Researcher: The target is a rhodanese-like protein from Rubinisphaera, and the binder is a nanobody.

Target sequence: MQTINRQQARELIDNEPDLAVVEVLNQEEYADFHLPRAEHVPYGDQFDQQIEQKFSDKTRPMLVYCKNTECPASDKAASRLDELGYRSVFDYEAGKVDWKEAGLPVER

Starting nanobody: QVKLEESGGGLVQAGGSLRLSCAASGSTDRIYRIGWFRQAPGKEREFVADISRIFNITYYADSVKGRFTIYRDNYKNTVYLQMNSLKPEDTAVYYCNAFKRELNVNYWGQGTQVTVSS

This is the structural model for those sequences.
Amino acid sequence: MQTINRQQARELIDNEPDLAVVEVLNQEEYADFHLPRAEHVPYGDQFDQQIEQKFSDKTRPMLVYCKNTECPASDKAASRLDELGYRSVFDYEAGKVDWKEAGLPVER
Amino acid sequence: QVKLEESGGGLVQAGGSLRLSCAASGSTDRIYRIGWFRQAPGKEREFVADISRIFNITYYADSVKGRFTIYRDNYKNTVYLQMNSLKPEDTAVYYCNAFKRELNVNYWGQGTQVTVSS
């Protein structure tokens, strides 16, 4: 997996139609706001099963994120995706608060 | 339609080096990953290394990590495989492969022979 910044995350979302965008926070955080195109797969006991069910094509590029730099869930999720055999995993470490504070569009 | 032309194969002693080249032509702007597979006599074709259009991220088979380096020349539409510390078990026909993910289509070159003598 590769840690990426906001500019790289924006480039992926804008230019890669096959990109899977995954928020790994809980349902309340996802419902509050999320990045464009984001799907919800919370990091936890069922993450492996849910991610493989939703994203069976392991060649598909994957962007994971959580709330901010203090949130460890996206790094853990990205590492787990590597272990599961996903070939192109990106961790947007600064998370969705950084995205929103930069004035970028969000979805609800 | 992608055409792939490999070059750089040959005979080399164990411990030696070779550099393979793959020149891509045609509809190259939508290639998602491009790289190398190899097939030894009596064995199935196996993955060696590839490079992604996305940030030029590279991926290597465990058997070649630390010995092989894949890179590309964006100006020439060419992908290179630098093979160092070659072993007899690296002997194979090496095939360039380009994958267009949106079409779910693989393109293959004709192959180049690499022979590593002990």

What is the site like?

Modeller: It combines hydrophobic target residues, including helical Leu12, strand Phe90 and loop Pro61, with charged loop residues such as Glu16, Asp18, Asp57 and Arg87. All structures and binding effects here are computed, not measured. Numbering runs sequentially along each chain, without an antibody scheme.

Researcher: What does p.Phe55Tyr/p.Arg101His do to the nanobody?

Modeller: CDR2's Phe55 rests against target Gln8, Leu12 and Phe90, while CDR3's Arg101 forms salt bridges with target Asp18 and Asp57. The mutant is expected to be a weaker binder than the start. It has no reliable placement. Losing the salt bridges may hurt, but neither change is isolated.

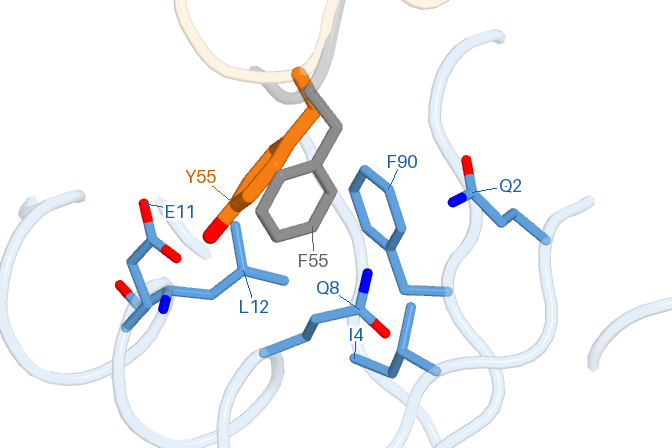
The p.Phe55Tyr change overlaid on the earlier pose, old side chain gray and new orange, with target residues including Leu12 and Phe90 in blue. Here and below, any dashes link polar atoms that lie close in one sampled model; only those that persist from model to model count as bonds in the text.

Researcher: And p.Asp29Phe/p.Val105Ala?

Modeller: Neither CDR1's Asp29 nor CDR3's Val105 steadily contacts the target. A weaker binder is expected. Its docking is uncertain, and contacts don't explain the loss.

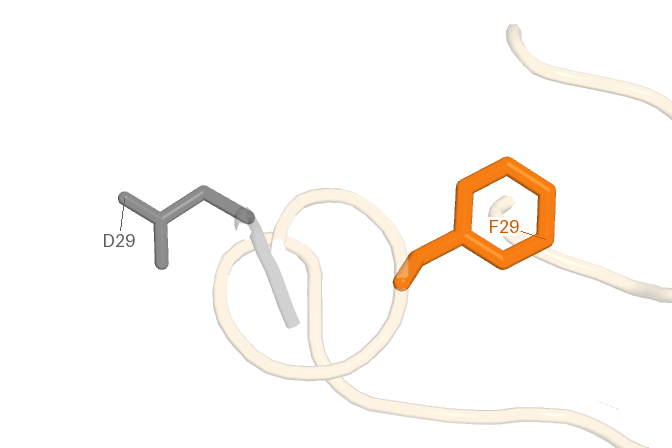
The p.Asp29Phe change on the earlier pose, with no target residue nearby.

Researcher: What about p.Tyr59Ala/p.Phe99Gln?

Modeller: CDR2's Tyr59 grazes target Arg87, and CDR3's Phe99 grazes target Thr59. This mutant is predicted to bind more weakly. No dependable pose emerges; perhaps one or both rings support the binding loops.

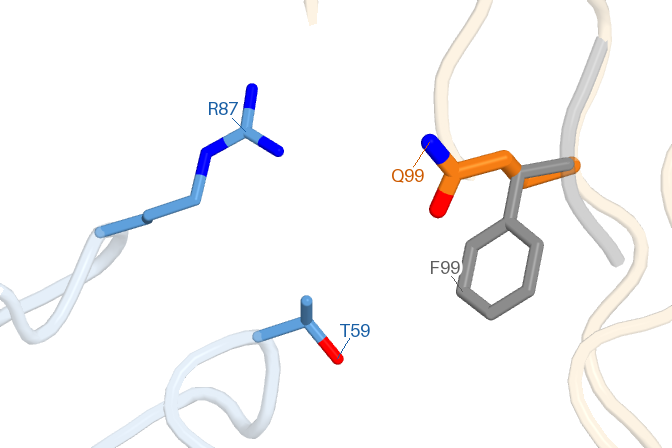
The p.Phe99Gln change on the earlier pose, beside target Thr59 and Arg87.

Researcher: How does p.Arg33Tyr/p.Phe55Tyr fare?

Modeller: CDR1's Arg33 hydrogen-bonds to target Ser88 but lies near the like-charged target Arg87; binder Phe55 covers the hydrophobic patch. The prediction is a weaker binder. Its position is unresolved, though a hydroxyl might suit that patch poorly.

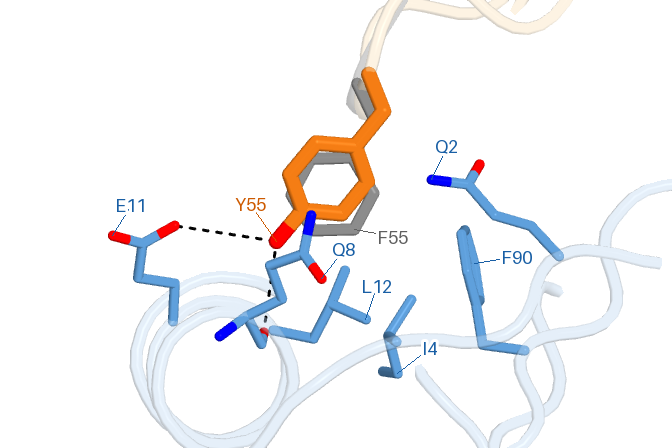
The p.Phe55Tyr change with target Gln8, Leu12 and Phe90.

Researcher: And p.Asp29Phe/p.Arg33Phe?

Modeller: Binder Asp29 has no lasting partner, and Arg33 sits by target Arg87 and Ser88. The pair is expected to weaken binding. Without a trustworthy pose, the cause is unclear.

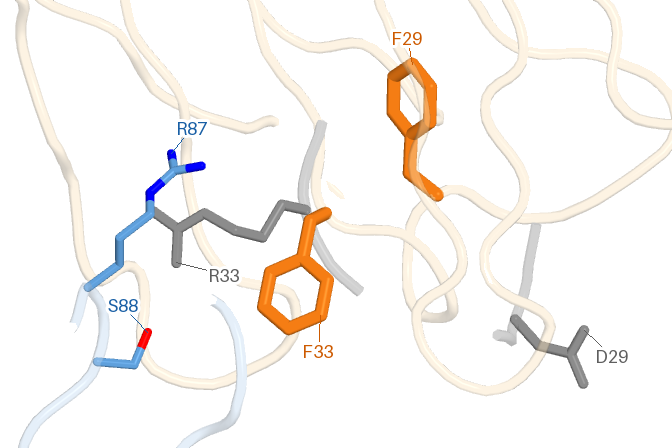
The p.Asp29Phe/p.Arg33Phe changes on the earlier pose, with target Arg87 and Ser88.

Researcher: What of p.Asn104Gly/p.Asn106His?

Modeller: Both CDR3 asparagines lack steady target contacts. Weaker binding is predicted. The mutant cannot be placed confidently, and contacts offer no explanation.

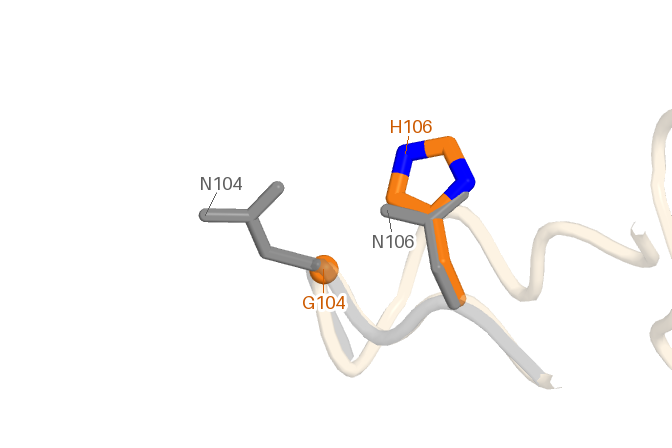
The p.Asn104Gly/p.Asn106His changes on the earlier pose, with no target residue nearby.

Researcher: What happens with p.Glu102Arg?

Modeller: CDR3's Glu102 lies near target Asp18, another negative charge. The mutant is expected to be a weaker binder. Reversing the charge looks attractive chemically, but no reliable pose supports a new salt bridge.

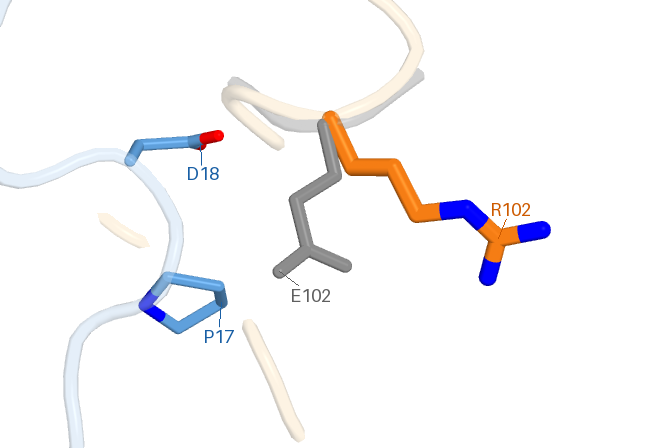
The p.Glu102Arg change on the earlier pose, near target Pro17 and Asp18.

Researcher: And p.Tyr59Glu?

Modeller: Binder Tyr59 just brushes target Arg87. Predicted binding is weaker, so the start remains the running best. The placement is uncertain, but both replacements here remove a ring that may be useful.

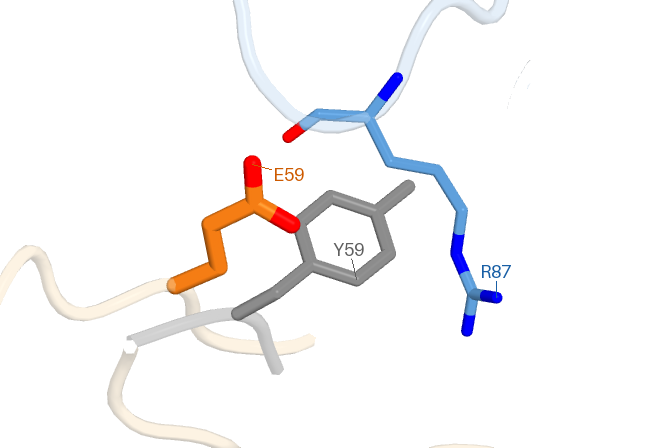
The p.Tyr59Glu change beside target Arg87.

Researcher: What about p.Arg33Phe alone?

Modeller: Binder Arg33 bonds to target Ser88 while facing the positive target Arg87. This mutant is expected to be a stronger binder and becomes the running best. Phe33 packs against target Thr59 and Arg87, while binder Tyr59 settles against target Arg87 and binder Arg101 against target Thr59. Exchanging repulsion for packing probably outweighs the lost hydrogen bond. That suggests p.Asp29Phe is the liability in the earlier pairing.

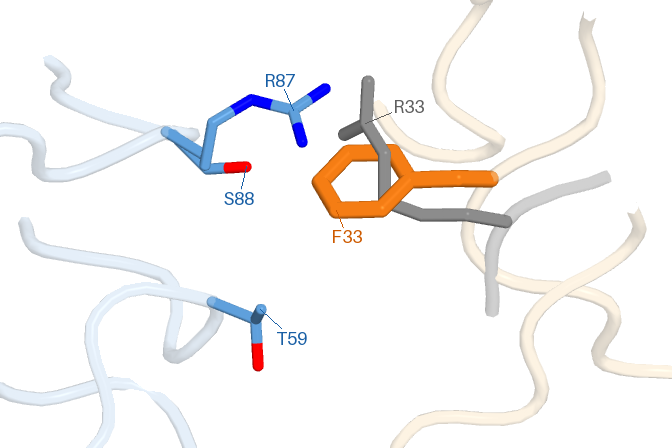
The p.Arg33Phe change with target Thr59, Arg87 and Ser88.

Researcher: How does p.Ser52Phe fare?

Modeller: CDR2's Ser52 makes no consistent target contact. A much weaker binder than the running best is expected. No convincing pose forms, possibly because the ring cannot fit in this version of the loop.

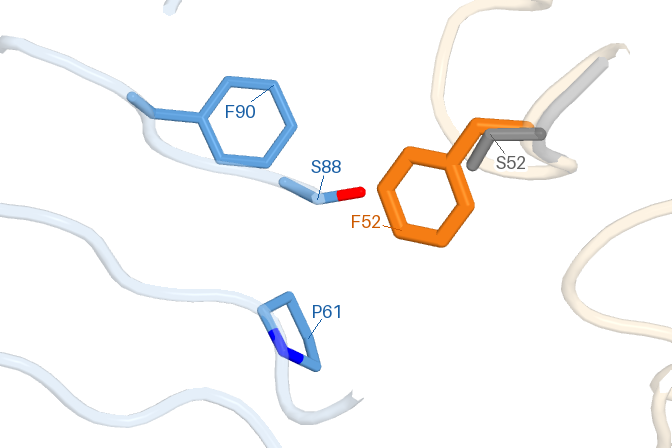
The p.Ser52Phe change near target Pro61, Ser88 and Phe90.

Researcher: And p.Asn56Asp/p.Ile57Ser?

Modeller: In CDR2, Asn56 has no steady partner, while Ile57 lies against target Gln2 and Phe90. The mutant is expected to be a much stronger binder, and both changes carry forward. Asp56 still lacks a partner, and Ser57 keeps only target Phe90. Elsewhere, binder Phe33, framework Phe47 and Phe55 gain packing against target Ser88, Arg87 and Ile4 respectively, and binder Glu102 no longer sits close to target Asp18. The nanobody may seat better overall, though neither change can take sole credit.

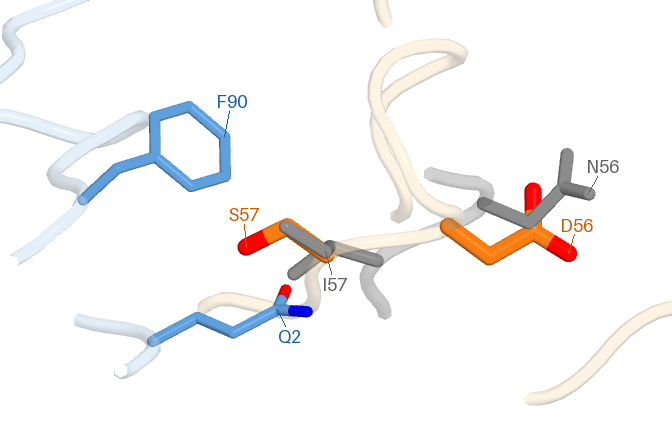
The p.Asn56Asp/p.Ile57Ser changes with target Gln2 and Phe90.

Researcher: What does p.Tyr32Asp do?

Modeller: CDR1's Tyr32 now lightly touches target Thr59, Arg60, Pro61 and Ser88. Expected binding is about the same, so the running best stands. Asp32 holds no steady contact, and binder Arg101 is no longer near the like-charged target Arg60. Small losses and gains may cancel.

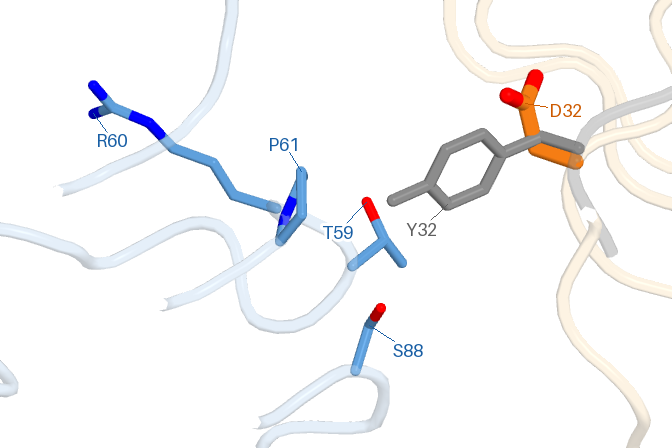
The p.Tyr32Asp change with target Thr59, Arg60, Pro61 and Ser88.

Researcher: What about p.Ser52Phe/p.Ile54Leu?

Modeller: Binder Ser52 now skims target Ser88, and Ile54 nestles against target Leu12, Glu16, Pro61 and Phe90. A stronger binder is predicted, making this the running best. Phe52 lies against target Arg87 and Ser88, and Leu54 keeps isoleucine's partners. Binder Phe33 loses its packing with target Ser88, as do binder Phe99 and Arg101 with target Thr59. Given its earlier result, Phe52 apparently depends on its surroundings: the changes at binder positions 54, 56 or 57 may make room for it.

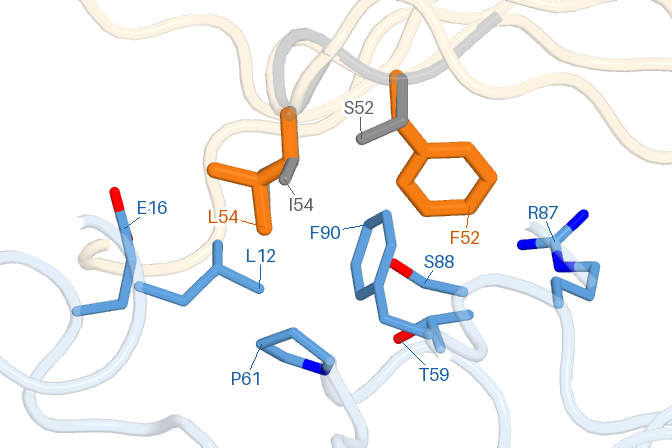
The p.Ser52Phe/p.Ile54Leu changes with target Leu12, Pro61, Arg87, Ser88 and Phe90.

Researcher: And p.Tyr32Glu/p.Leu54Ile?

Modeller: Binder Tyr32 here hydrogen-bonds to target Thr59's backbone and touches target Pro61; binder Leu54 occupies the hydrophobic patch. Predicted binding is essentially unchanged, and neither change is kept. Ile54 retains the same partners, while Glu32 approaches the like-charged target Glu16. Binder Arg101 loses its salt bridge to target Asp18, but binder Phe52 and Tyr59 gain packing with target Thr59 and Tyr86 respectively, which may compensate.

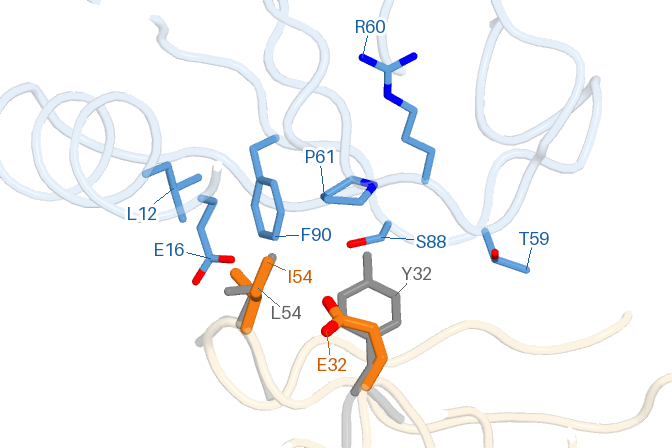
The p.Tyr32Glu/p.Leu54Ile changes with target Leu12, Glu16, Thr59, Pro61 and Phe90.

Researcher: What happens with p.Phe55Tyr/p.Ser57Val?

Modeller: Binder Phe55 contacts target Ile4, Gln8, Glu11, Leu12 and Phe90, the last also touched by binder Ser57. This mutant is expected to be a far weaker binder. Tyr55 hydrogen-bonds to target Glu11 but loses Ile4, and Val57 reaches target Gln2 and Phe90, as isoleucine does. Binder Phe52 shifts from target Arg87 toward Pro61 and Phe90, binder Leu54 loses target Leu12, and binder Tyr32 loses its backbone bond. The hydroxyl, the branched valine or both may displace the loop.

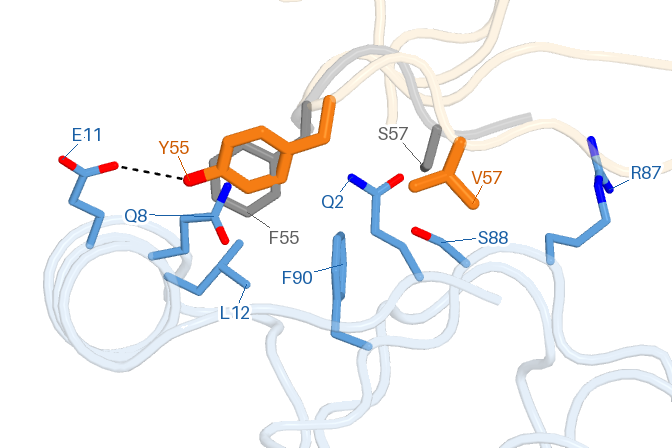
The p.Phe55Tyr/p.Ser57Val changes with target Gln2, Gln8, Glu11, Leu12 and Phe90.

Researcher: And p.Phe52His/p.Leu54Val?

Modeller: Binder Phe52 covers target Arg87 and Ser88, while Leu54 meets target Leu12, Glu16, Pro61 and Phe90. Much weaker binding is expected, leaving the running best in place. The mutant has no dependable pose; smaller, less hydrophobic side chains may fill the site poorly.

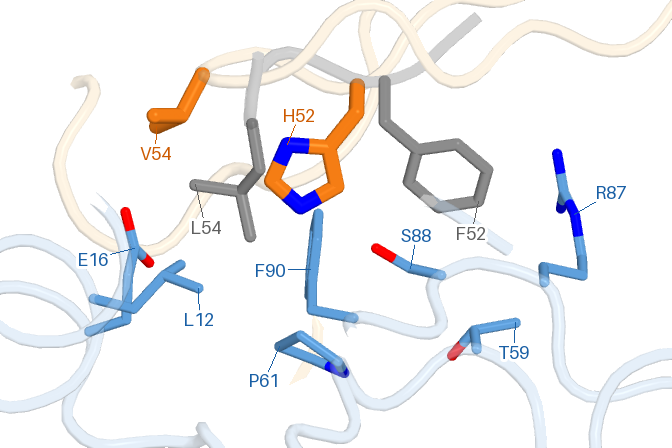
The p.Phe52His/p.Leu54Val changes with target Leu12, Pro61, Arg87, Ser88 and Phe90.

Researcher: Which design is best overall?

Modeller: The one carrying p.Arg33Phe/p.Ser52Phe/p.Ile54Leu/p.Asn56Asp/p.Ile57Ser. It is expected to be a much stronger binder than the start, and its interface is modelled with confidence.

Its sequence: QVKLEESGGGLVQAGGSLRLSCAASGSTDRIYFIGWFRQAPGKEREFVADIFRLFDSTYYADSVKGRFTIYRDNYKNTVYLQMNSLKPEDTAVYYCNAFKRELNVNYWGQGTQVTVSS

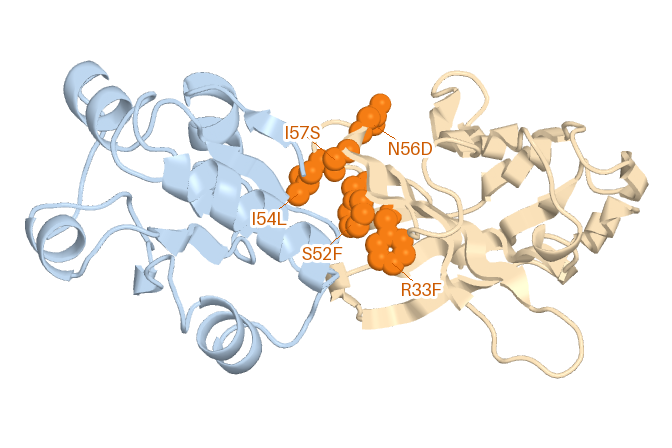
The whole final complex, with the target pale blue, the binder pale orange and side chains differing from the start as orange spheres.

Researcher: What does this target want from a binder?

Modeller: The predictions favor hydrophobic cover for target Leu12, Pro61 and Phe90, from leucine or isoleucine at binder position 54 and phenylalanine at 55, followed by the Asp56 and Ser57 pair. Around target Arg87, they favor the binder's aromatic Phe33, Phe47, Tyr59 and, where the loop accommodates it, Phe52, with binder Asp50 supplying a salt bridge. Binder Arg53 pairs with target Glu16, and binder Arg101 with target Asp18 and Asp57. Binder position 32 appears tolerant.

In the binder, they disfavor arginine at 33 or 102, glutamate at 59 and probably phenylalanine at 29. Tyrosine at 55, branched side chains at 57 and shrinking 52 and 54 together also look unfavorable, although that evidence comes only from combined changes.